# Editing an antibody Fv against signal peptidase I

The target is signal peptidase I from Candidatus Spechtbacteria, possibly a single domain of it: MAWKLSPIFKYTVRGNSMEPTFFEGDSVIVNRLAYLFKKPKKNDVIILKYPKNKKREIMKRIQRVTHKSYFLVGDNVIQSTDSRHFGLVQKESIIGKVTEN

The starting binder is an antibody Fv: VH: EVQLQESGPSLVKPSQTLSLTCSVTGDSISSGAWSWIRKFPGNKLEYMGYIKLFGRTYYHPSLKSRISITRDTSKNQYYLQLNSVTTEDTATYYCASVLDYVWGAGTTVTVSS VL: DIVLTQSPATLSVTPGDSVSLSCRASQSVLRNLHWYQQKSHESPRLLIKYASILESGIPSRFSGSGSGTDFTLSINSVETEDFGMYFCQQQRRRPMTFGGGTKLEIK

Binder residues carry the prefix H: (heavy chain) or L: (light chain) and are numbered sequentially along each chain; target residues have no prefix. All structures and binding effects here are computed, and no design has been made or assayed.

The site combines a target loop running from Glu19 to Phe23, the strand residue Asp26, a second loop around Ile78, and the segment from Val98 to Asn101. At the start, CDR-H3 rests on Pro20, while CDR-H2 reaches Thr21, Phe22, Asp26, Val45 and the Val98 segment. CDR-H1 meets Asn43 and Arg61. The light chain covers Val77, Ile78, Pro20 and Phe23 and forms salt bridges with Glu19 and Asp26.

Each variant is built from, and compared with, the best design so far, called the incumbent.

## Variant 1: H:Arg56Lys

H:Arg56Lys, in CDR-H2, is predicted to bind better and becomes the incumbent. Lysine keeps the positive charge and lies against Asn101 as arginine did, while L:Met96 gains contact with Phe23. The slimmer side chain may fit more easily, but the contacts give no clear cause.

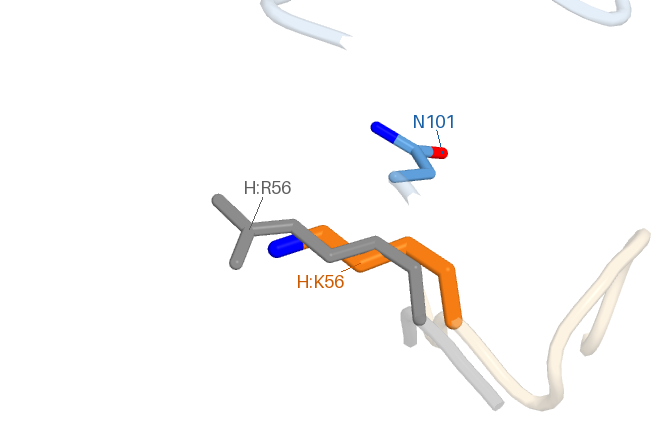
H:Arg56Lys beside Asn101, with the old side chain in gray, the new one in orange and the target in blue. The close-ups each come from a single predicted structure, whose polar contacts are dashed; the text follows the consensus of the predictions, so the two can differ.

## Variant 2: H:Tyr58Asn

With H:Tyr58Asn, also in CDR-H2, the modelled interaction gets weaker, so the incumbent stands. Tyrosine only grazes Asp26, and asparagine makes no lasting contact. H:Lys52 loses its hydrogen bond to Asn101, and L:Met96 shifts from Phe23 to Pro20, suggesting that the ring helps to position other interface residues.

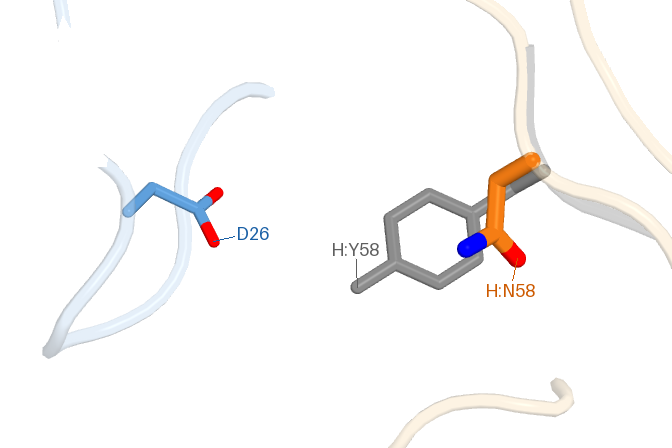
H:Tyr58Asn near Asp26.

## Variant 3: L:Arg31Ser

L:Arg31Ser, in CDR-L1, leaves predicted binding essentially unchanged and is not kept. The long arginine side chain lies against Ile78, whereas serine has no steady contact with the target. That peripheral packing appears to contribute little.

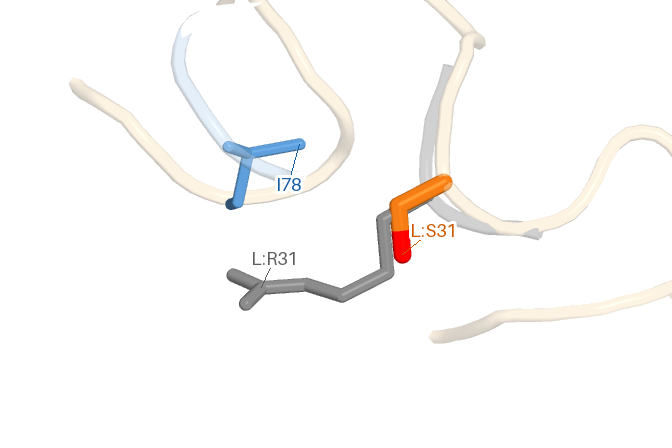
L:Arg31Ser near Ile78.

## Variant 4: H:Ser31Thr, H:Lys52Asn and L:Arg93Lys

Together, H:Ser31Thr, H:Lys52Asn and L:Arg93Lys give a predicted gain, and all three enter the incumbent. In CDR-H1, threonine preserves serine's packing on Asn43 and backbone hydrogen bond to Arg61. In CDR-L3, lysine brushes Phe23 as arginine did. In CDR-H2, H:Asn52 retains the hydrogen bond to Asn101 but gives up lysine's salt bridge with Asp26 and its packing and hydrogen bond with Thr21.

Elsewhere, H:Phe54 gains contact with Phe22, while H:Leu99 and L:Tyr50 lose theirs with Asp75. The new aromatic packing may offset the losses, but no single edit can be credited.

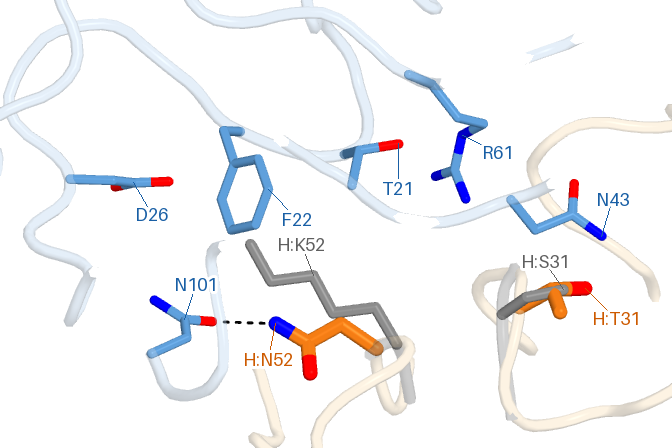
H:Lys52Asn and H:Ser31Thr with Thr21, Phe22, Asp26, Asn43, Arg61 and Asn101.

## Variant 5: H:Ala33Val

H:Ala33Val, in CDR-H1, is predicted to bind more tightly and is carried forward. Alanine makes no steady contact, but valine packs against Thr21. Its additional methyl groups probably fill a small gap beside the target loop without introducing a polar group that would need a partner.

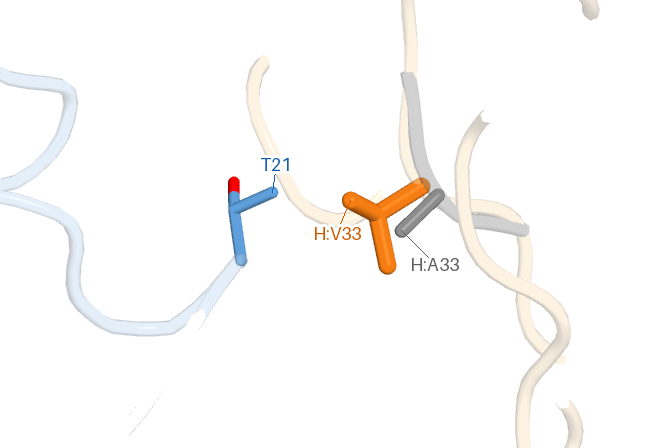
H:Ala33Val beside Thr21.

## Variant 6: H:Leu99Thr

H:Leu99Thr, in CDR-H3, brings a predicted loss and is discarded. Leucine sits against the nonpolar ring of Pro20, whereas threonine only skims Pro20 and Thr21. The shorter, more polar side chain probably leaves the proline less well covered.

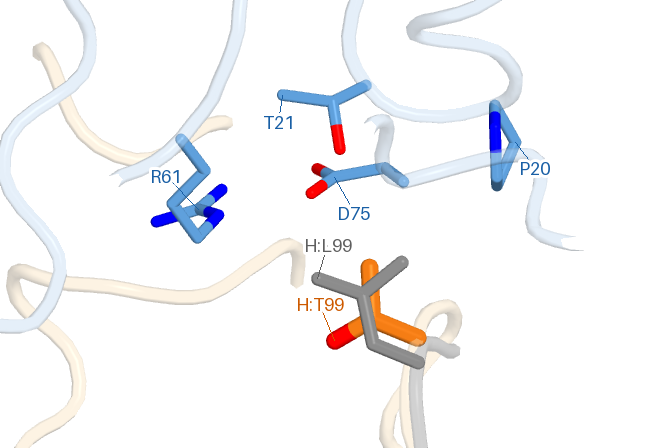
H:Leu99Thr with Pro20, Thr21, Arg61 and Asp75.

## Variant 7: L:Asn32Ser

L:Asn32Ser, in CDR-L1, strengthens the modelled interaction and joins the incumbent. Asparagine hydrogen-bonds to Glu19, while serine makes only glancing contact with Glu19 and Asn76. The contacts do not explain the gain, although a hydrogen bond can be worth little when its partners must shed water to form it.

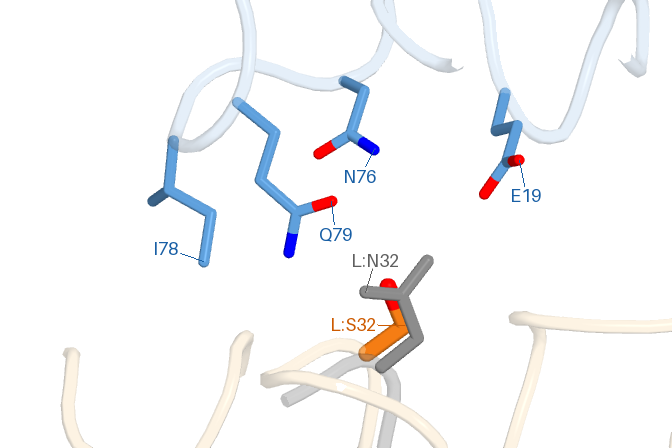
L:Asn32Ser with Glu19, Asn76, Ile78 and Gln79.

## Variant 8: L:Arg94Leu

L:Arg94Leu, in CDR-L3, is predicted to bind far more weakly and is rejected. Leucine preserves arginine's packing on Phe23 but cannot form its salt bridge with Asp26. CDR-H2 also rearranges: H:Asn52, H:Phe54 and H:Lys56 all lose contact with Asn101.

H:Lys56 pairs with Asp26 instead, and H:Tyr50 and H:Asn52 bond to the backbone of Pro20 and Thr21, respectively, yet these contacts do not compensate. The arginine's salt bridge may help to set the position of the whole Fv.

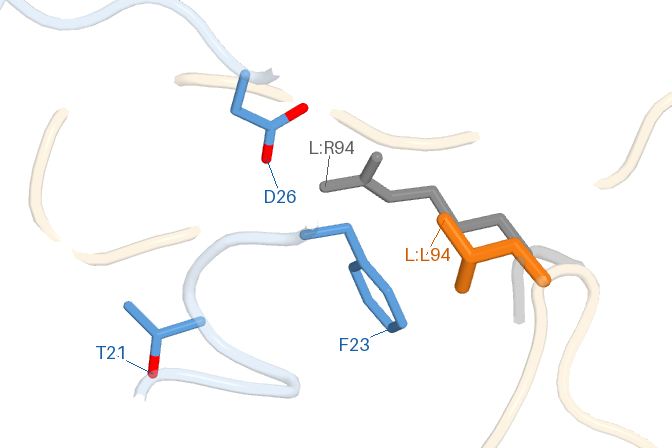
L:Arg94Leu with Thr21, Phe23 and Asp26.

## Variant 9: L:Leu30Ser

L:Leu30Ser, in CDR-L1, makes no appreciable difference to predicted binding, and leucine stays. Serine replaces faint contacts with Asn16 and Gln79 by a hydrogen bond to Gln79. At the edge of the site, water probably competes well for such a bond.

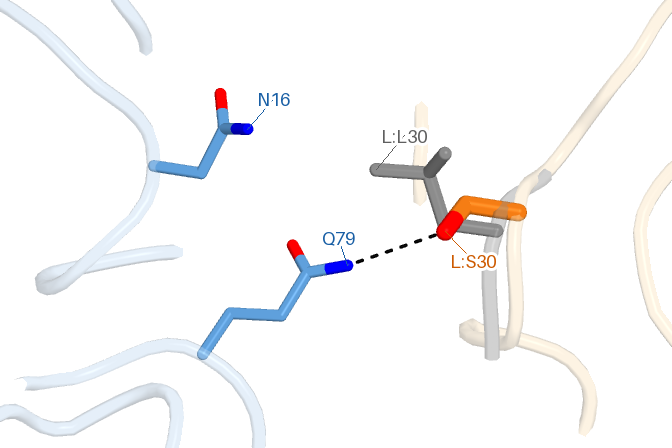
L:Leu30Ser near Asn16 and Gln79.

## Variant 10: L:Arg31Ser

L:Arg31Ser, now made alongside L:Ser32, is again neutral in the model and is not adopted. Arginine's packing on Ile78 dwindles to a light touch from serine. The same result in two backgrounds supports the view that this contact is dispensable.

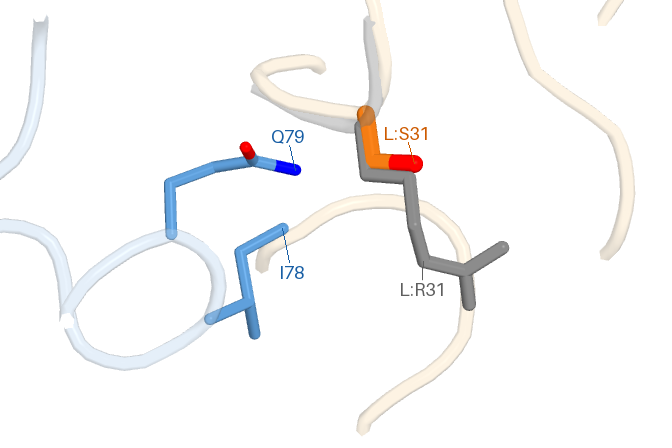
L:Arg31Ser near Ile78 and Gln79.

## Variant 11: H:Asn52Arg

H:Asn52Arg, in CDR-H2, is predicted to bind about as well as the incumbent, which remains. Arginine keeps the hydrogen bond to Asn101, bonds to the Thr21 backbone, packs on Phe22 and forms a salt bridge with Asp26. H:Leu53 gains a backbone hydrogen bond to Asn101, and L:Met96 gains contact with Pro20.

However, H:Phe54 leaves Phe22. That loss, with the cost of ordering and burying a long charged side chain, may cancel the additions.

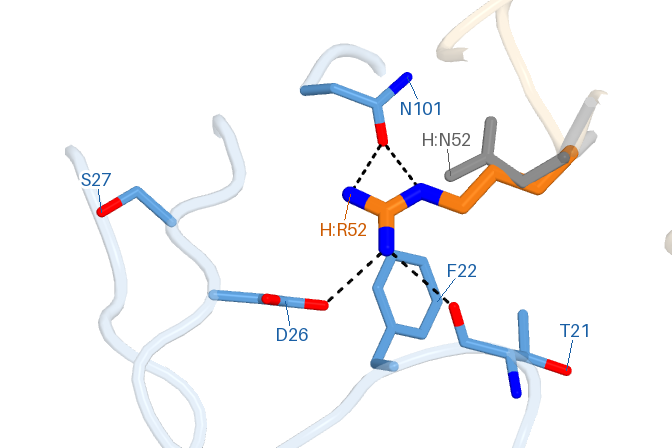
H:Asn52Arg with Thr21, Phe22, Asp26, Ser27 and Asn101.

## Variant 12: H:Tyr50Glu

Under H:Tyr50Glu, in CDR-H2, the modelled interaction holds roughly steady, and the edit is set aside. Tyrosine grazes Pro20 and Phe23, and glutamate grazes only Pro20; H:Leu53 also loses its packing on Phe22. Tolerance of so different a side chain suggests that this position contributes little directly.

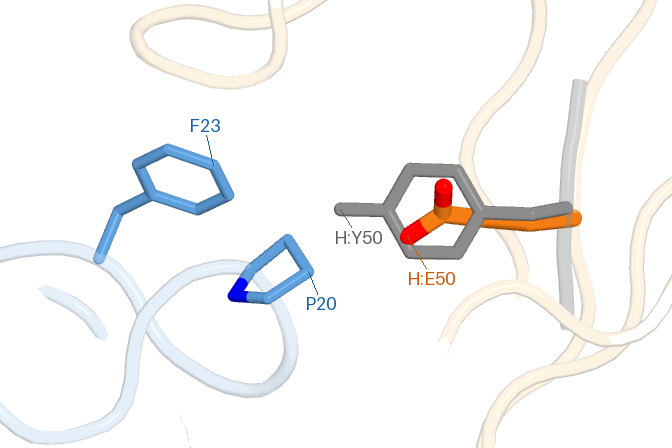
H:Tyr50Glu near Pro20 and Phe23.

## Variant 13: H:Asn52Phe

H:Asn52Phe causes a large predicted loss and is dropped. The ring cannot reproduce asparagine's hydrogen bond to Asn101 and makes only marginal contact with Thr21 and Phe22. H:Phe54 loses Phe22 and Asn101, and H:Thr31 loses its backbone bond to Arg61.

Size alone is an unlikely cause, since arginine is tolerated. Lysine, asparagine and arginine all bond to Asn101, which suggests that this position needs a polar group and is poorly served by a rigid, nonpolar ring.

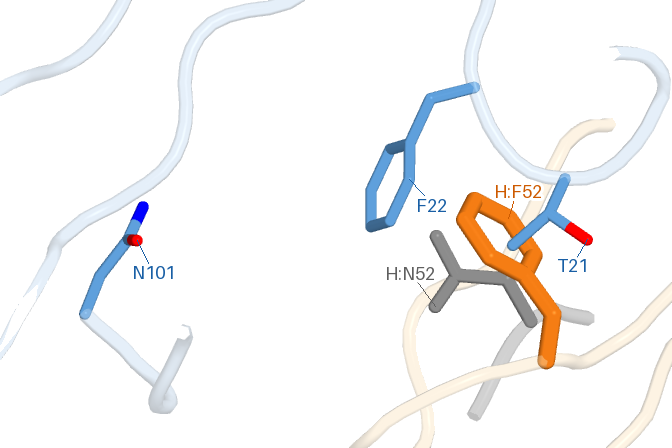
H:Asn52Phe with Thr21, Phe22 and Asn101.

## Variant 14: H:Phe54Met, H:Tyr58Asn and L:Ser32Val

The combination of H:Phe54Met, H:Tyr58Asn and L:Ser32Val is less likely to bind, by the model, and none of the edits is kept. In CDR-H2, methionine retains phenylalanine's contacts with Phe22, Val98 and Thr99 but exchanges Glu100 and Asn101 for Val28 and Ile29. H:Asn58 and L:Val32 lose the faint contacts of their predecessors.

H:Asn52 and H:Lys56 also leave Asn101, and new contacts of H:Leu53 with Val45 and H:Arg71 with Glu100 do not compensate. Because H:Tyr58Asn is unfavorable alone in an earlier background, the loss cannot be assigned to methionine.

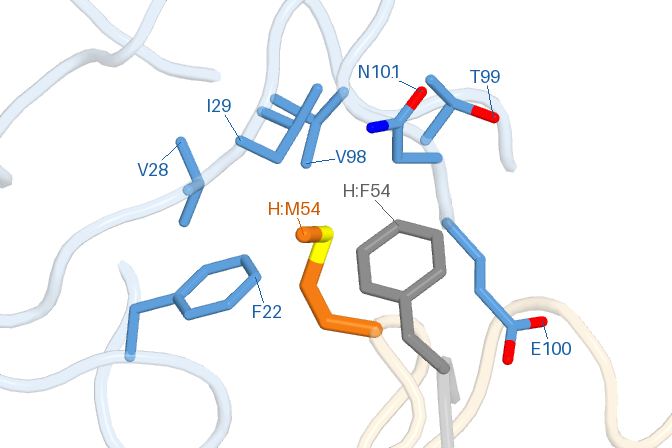
H:Phe54Met with Phe22, Val28, Ile29 and Val98 through Asn101.

## Variant 15: L:Arg92Tyr

L:Arg92Tyr, in CDR-L3, is predicted to bind worse, leaving the incumbent in place. The salt bridge with Glu19 gives way to slight contacts with Asn16, Glu19 and Phe23. A neutral ring appears to be a poor substitute for a positive charge facing this carboxylate.

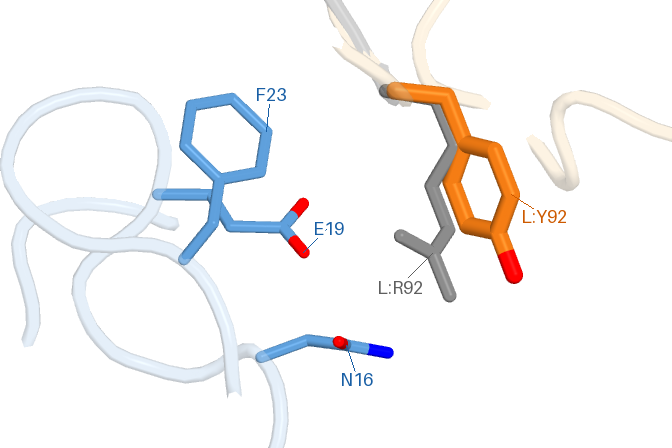
L:Arg92Tyr with Asn16, Glu19 and Phe23.

## Variant 16: L:Arg94Ser

With L:Arg94Ser, the modelled interaction gets much weaker, and arginine is retained. Serine still contacts Phe23, but the Asp26 salt bridge disappears. As with leucine, CDR-H2 releases Asn101 and forms backbone-directed hydrogen bonds to Pro20 and Thr21. A small polar residue and a hydrophobic one thus fare alike, pointing to arginine's charge and reach as the features that matter.

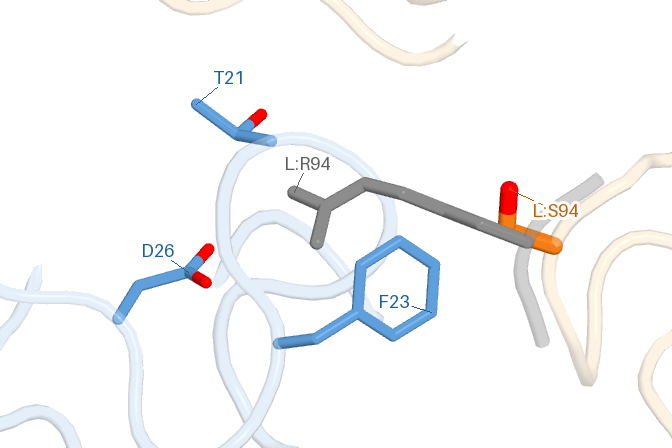
L:Arg94Ser with Thr21, Phe23 and Asp26.

## Variant 17: H:Leu53Ser

H:Leu53Ser, in CDR-H2, is predicted to bind far worse and is not carried forward. Serine trades leucine's packing on Phe22 for a hydrogen bond to Arg61. H:Thr31 loses its own bond to Arg61, and H:Asn52 and H:Phe54 leave Asn101, although H:Asn52 gains Thr21 and H:Val33 gains Pro20.

Since variant 12 loses the Phe22 contact without penalty, leucine's bulk may matter chiefly for keeping the neighboring residues in place.

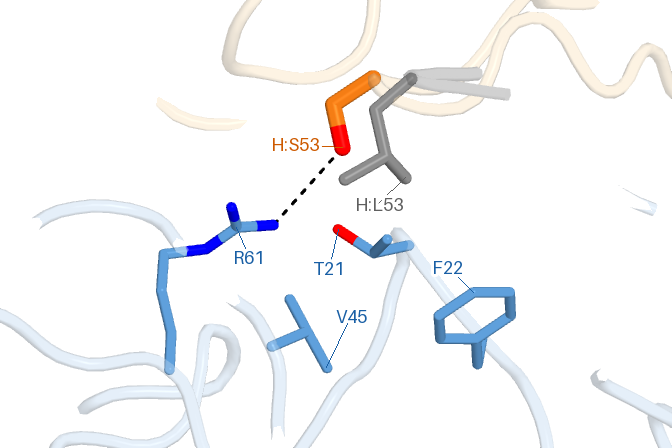
H:Leu53Ser with Thr21, Phe22, Val45 and Arg61.

## Variant 18: H:Val98Phe

H:Val98Phe, in CDR-H3, gives a large predicted loss, so valine stays. Both side chains pack on Pro20, and the contacts do not account for the difference. One possibility is that the ring is too large for the space between the proline and the Fv.

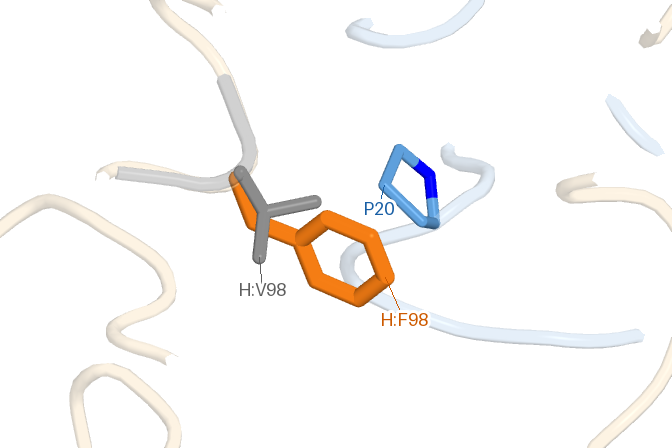
H:Val98Phe beside Pro20.

## The final design

The best design is variant 7, which carries H:Ser31Thr, H:Ala33Val, H:Lys52Asn, H:Arg56Lys, L:Asn32Ser and L:Arg93Lys. It is predicted to bind far better than the starting Fv, and its interface is modelled with confidence.

Its sequence is: VH: EVQLQESGPSLVKPSQTLSLTCSVTGDSISTGVWSWIRKFPGNKLEYMGYINLFGKTYYHPSLKSRISITRDTSKNQYYLQLNSVTTEDTATYYCASVLDYVWGAGTTVTVSS VL: DIVLTQSPATLSVTPGDSVSLSCRASQSVLRSLHWYQQKSHESPRLLIKYASILESGIPSRFSGSGSGTDFTLSINSVETEDFGMYFCQQQRKRPMTFGGGTKLEIK

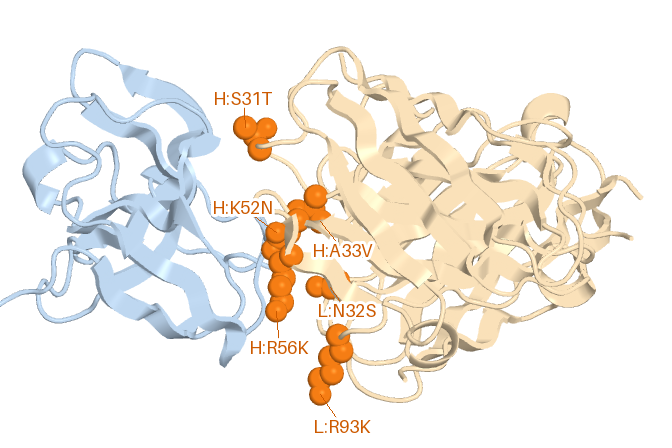
The final complex, with the target in pale blue, the binder in pale orange and the side chains that differ from the start as orange spheres.

## What this target wants from a binder

The predictions favor positive charges in CDR-L3 opposite the target's acidic residues: above all L:Arg94 against Asp26, and also L:Arg92 against Glu19. Around Pro20 and Thr21 they favor aliphatic side chains of closely matched size, namely H:Val33, H:Val98 and H:Leu99.

In CDR-H2, the favored arrangement is a hydrogen-bonding residue at H:52, leucine at H:53 beside Phe22, and lysine at H:56, with H:Tyr58 retained. H:Phe54 spans Phe22 and Val98 through Asn101, although its contribution is never isolated. Losing contact with Asn101 repeatedly accompanies weaker predicted binding. CDR-L1 is more permissive, accepting serine at L:30 and L:31 and favoring it over asparagine at L:32.

The predictions argue against neutralizing either of these CDR-L3 arginines, placing phenylalanine at H:52 or H:98, and shrinking H:Leu53 or H:Leu99 to a small polar residue. Additional hydrogen bonds or salt bridges do not by themselves improve modelled binding, particularly when existing packing is lost in exchange.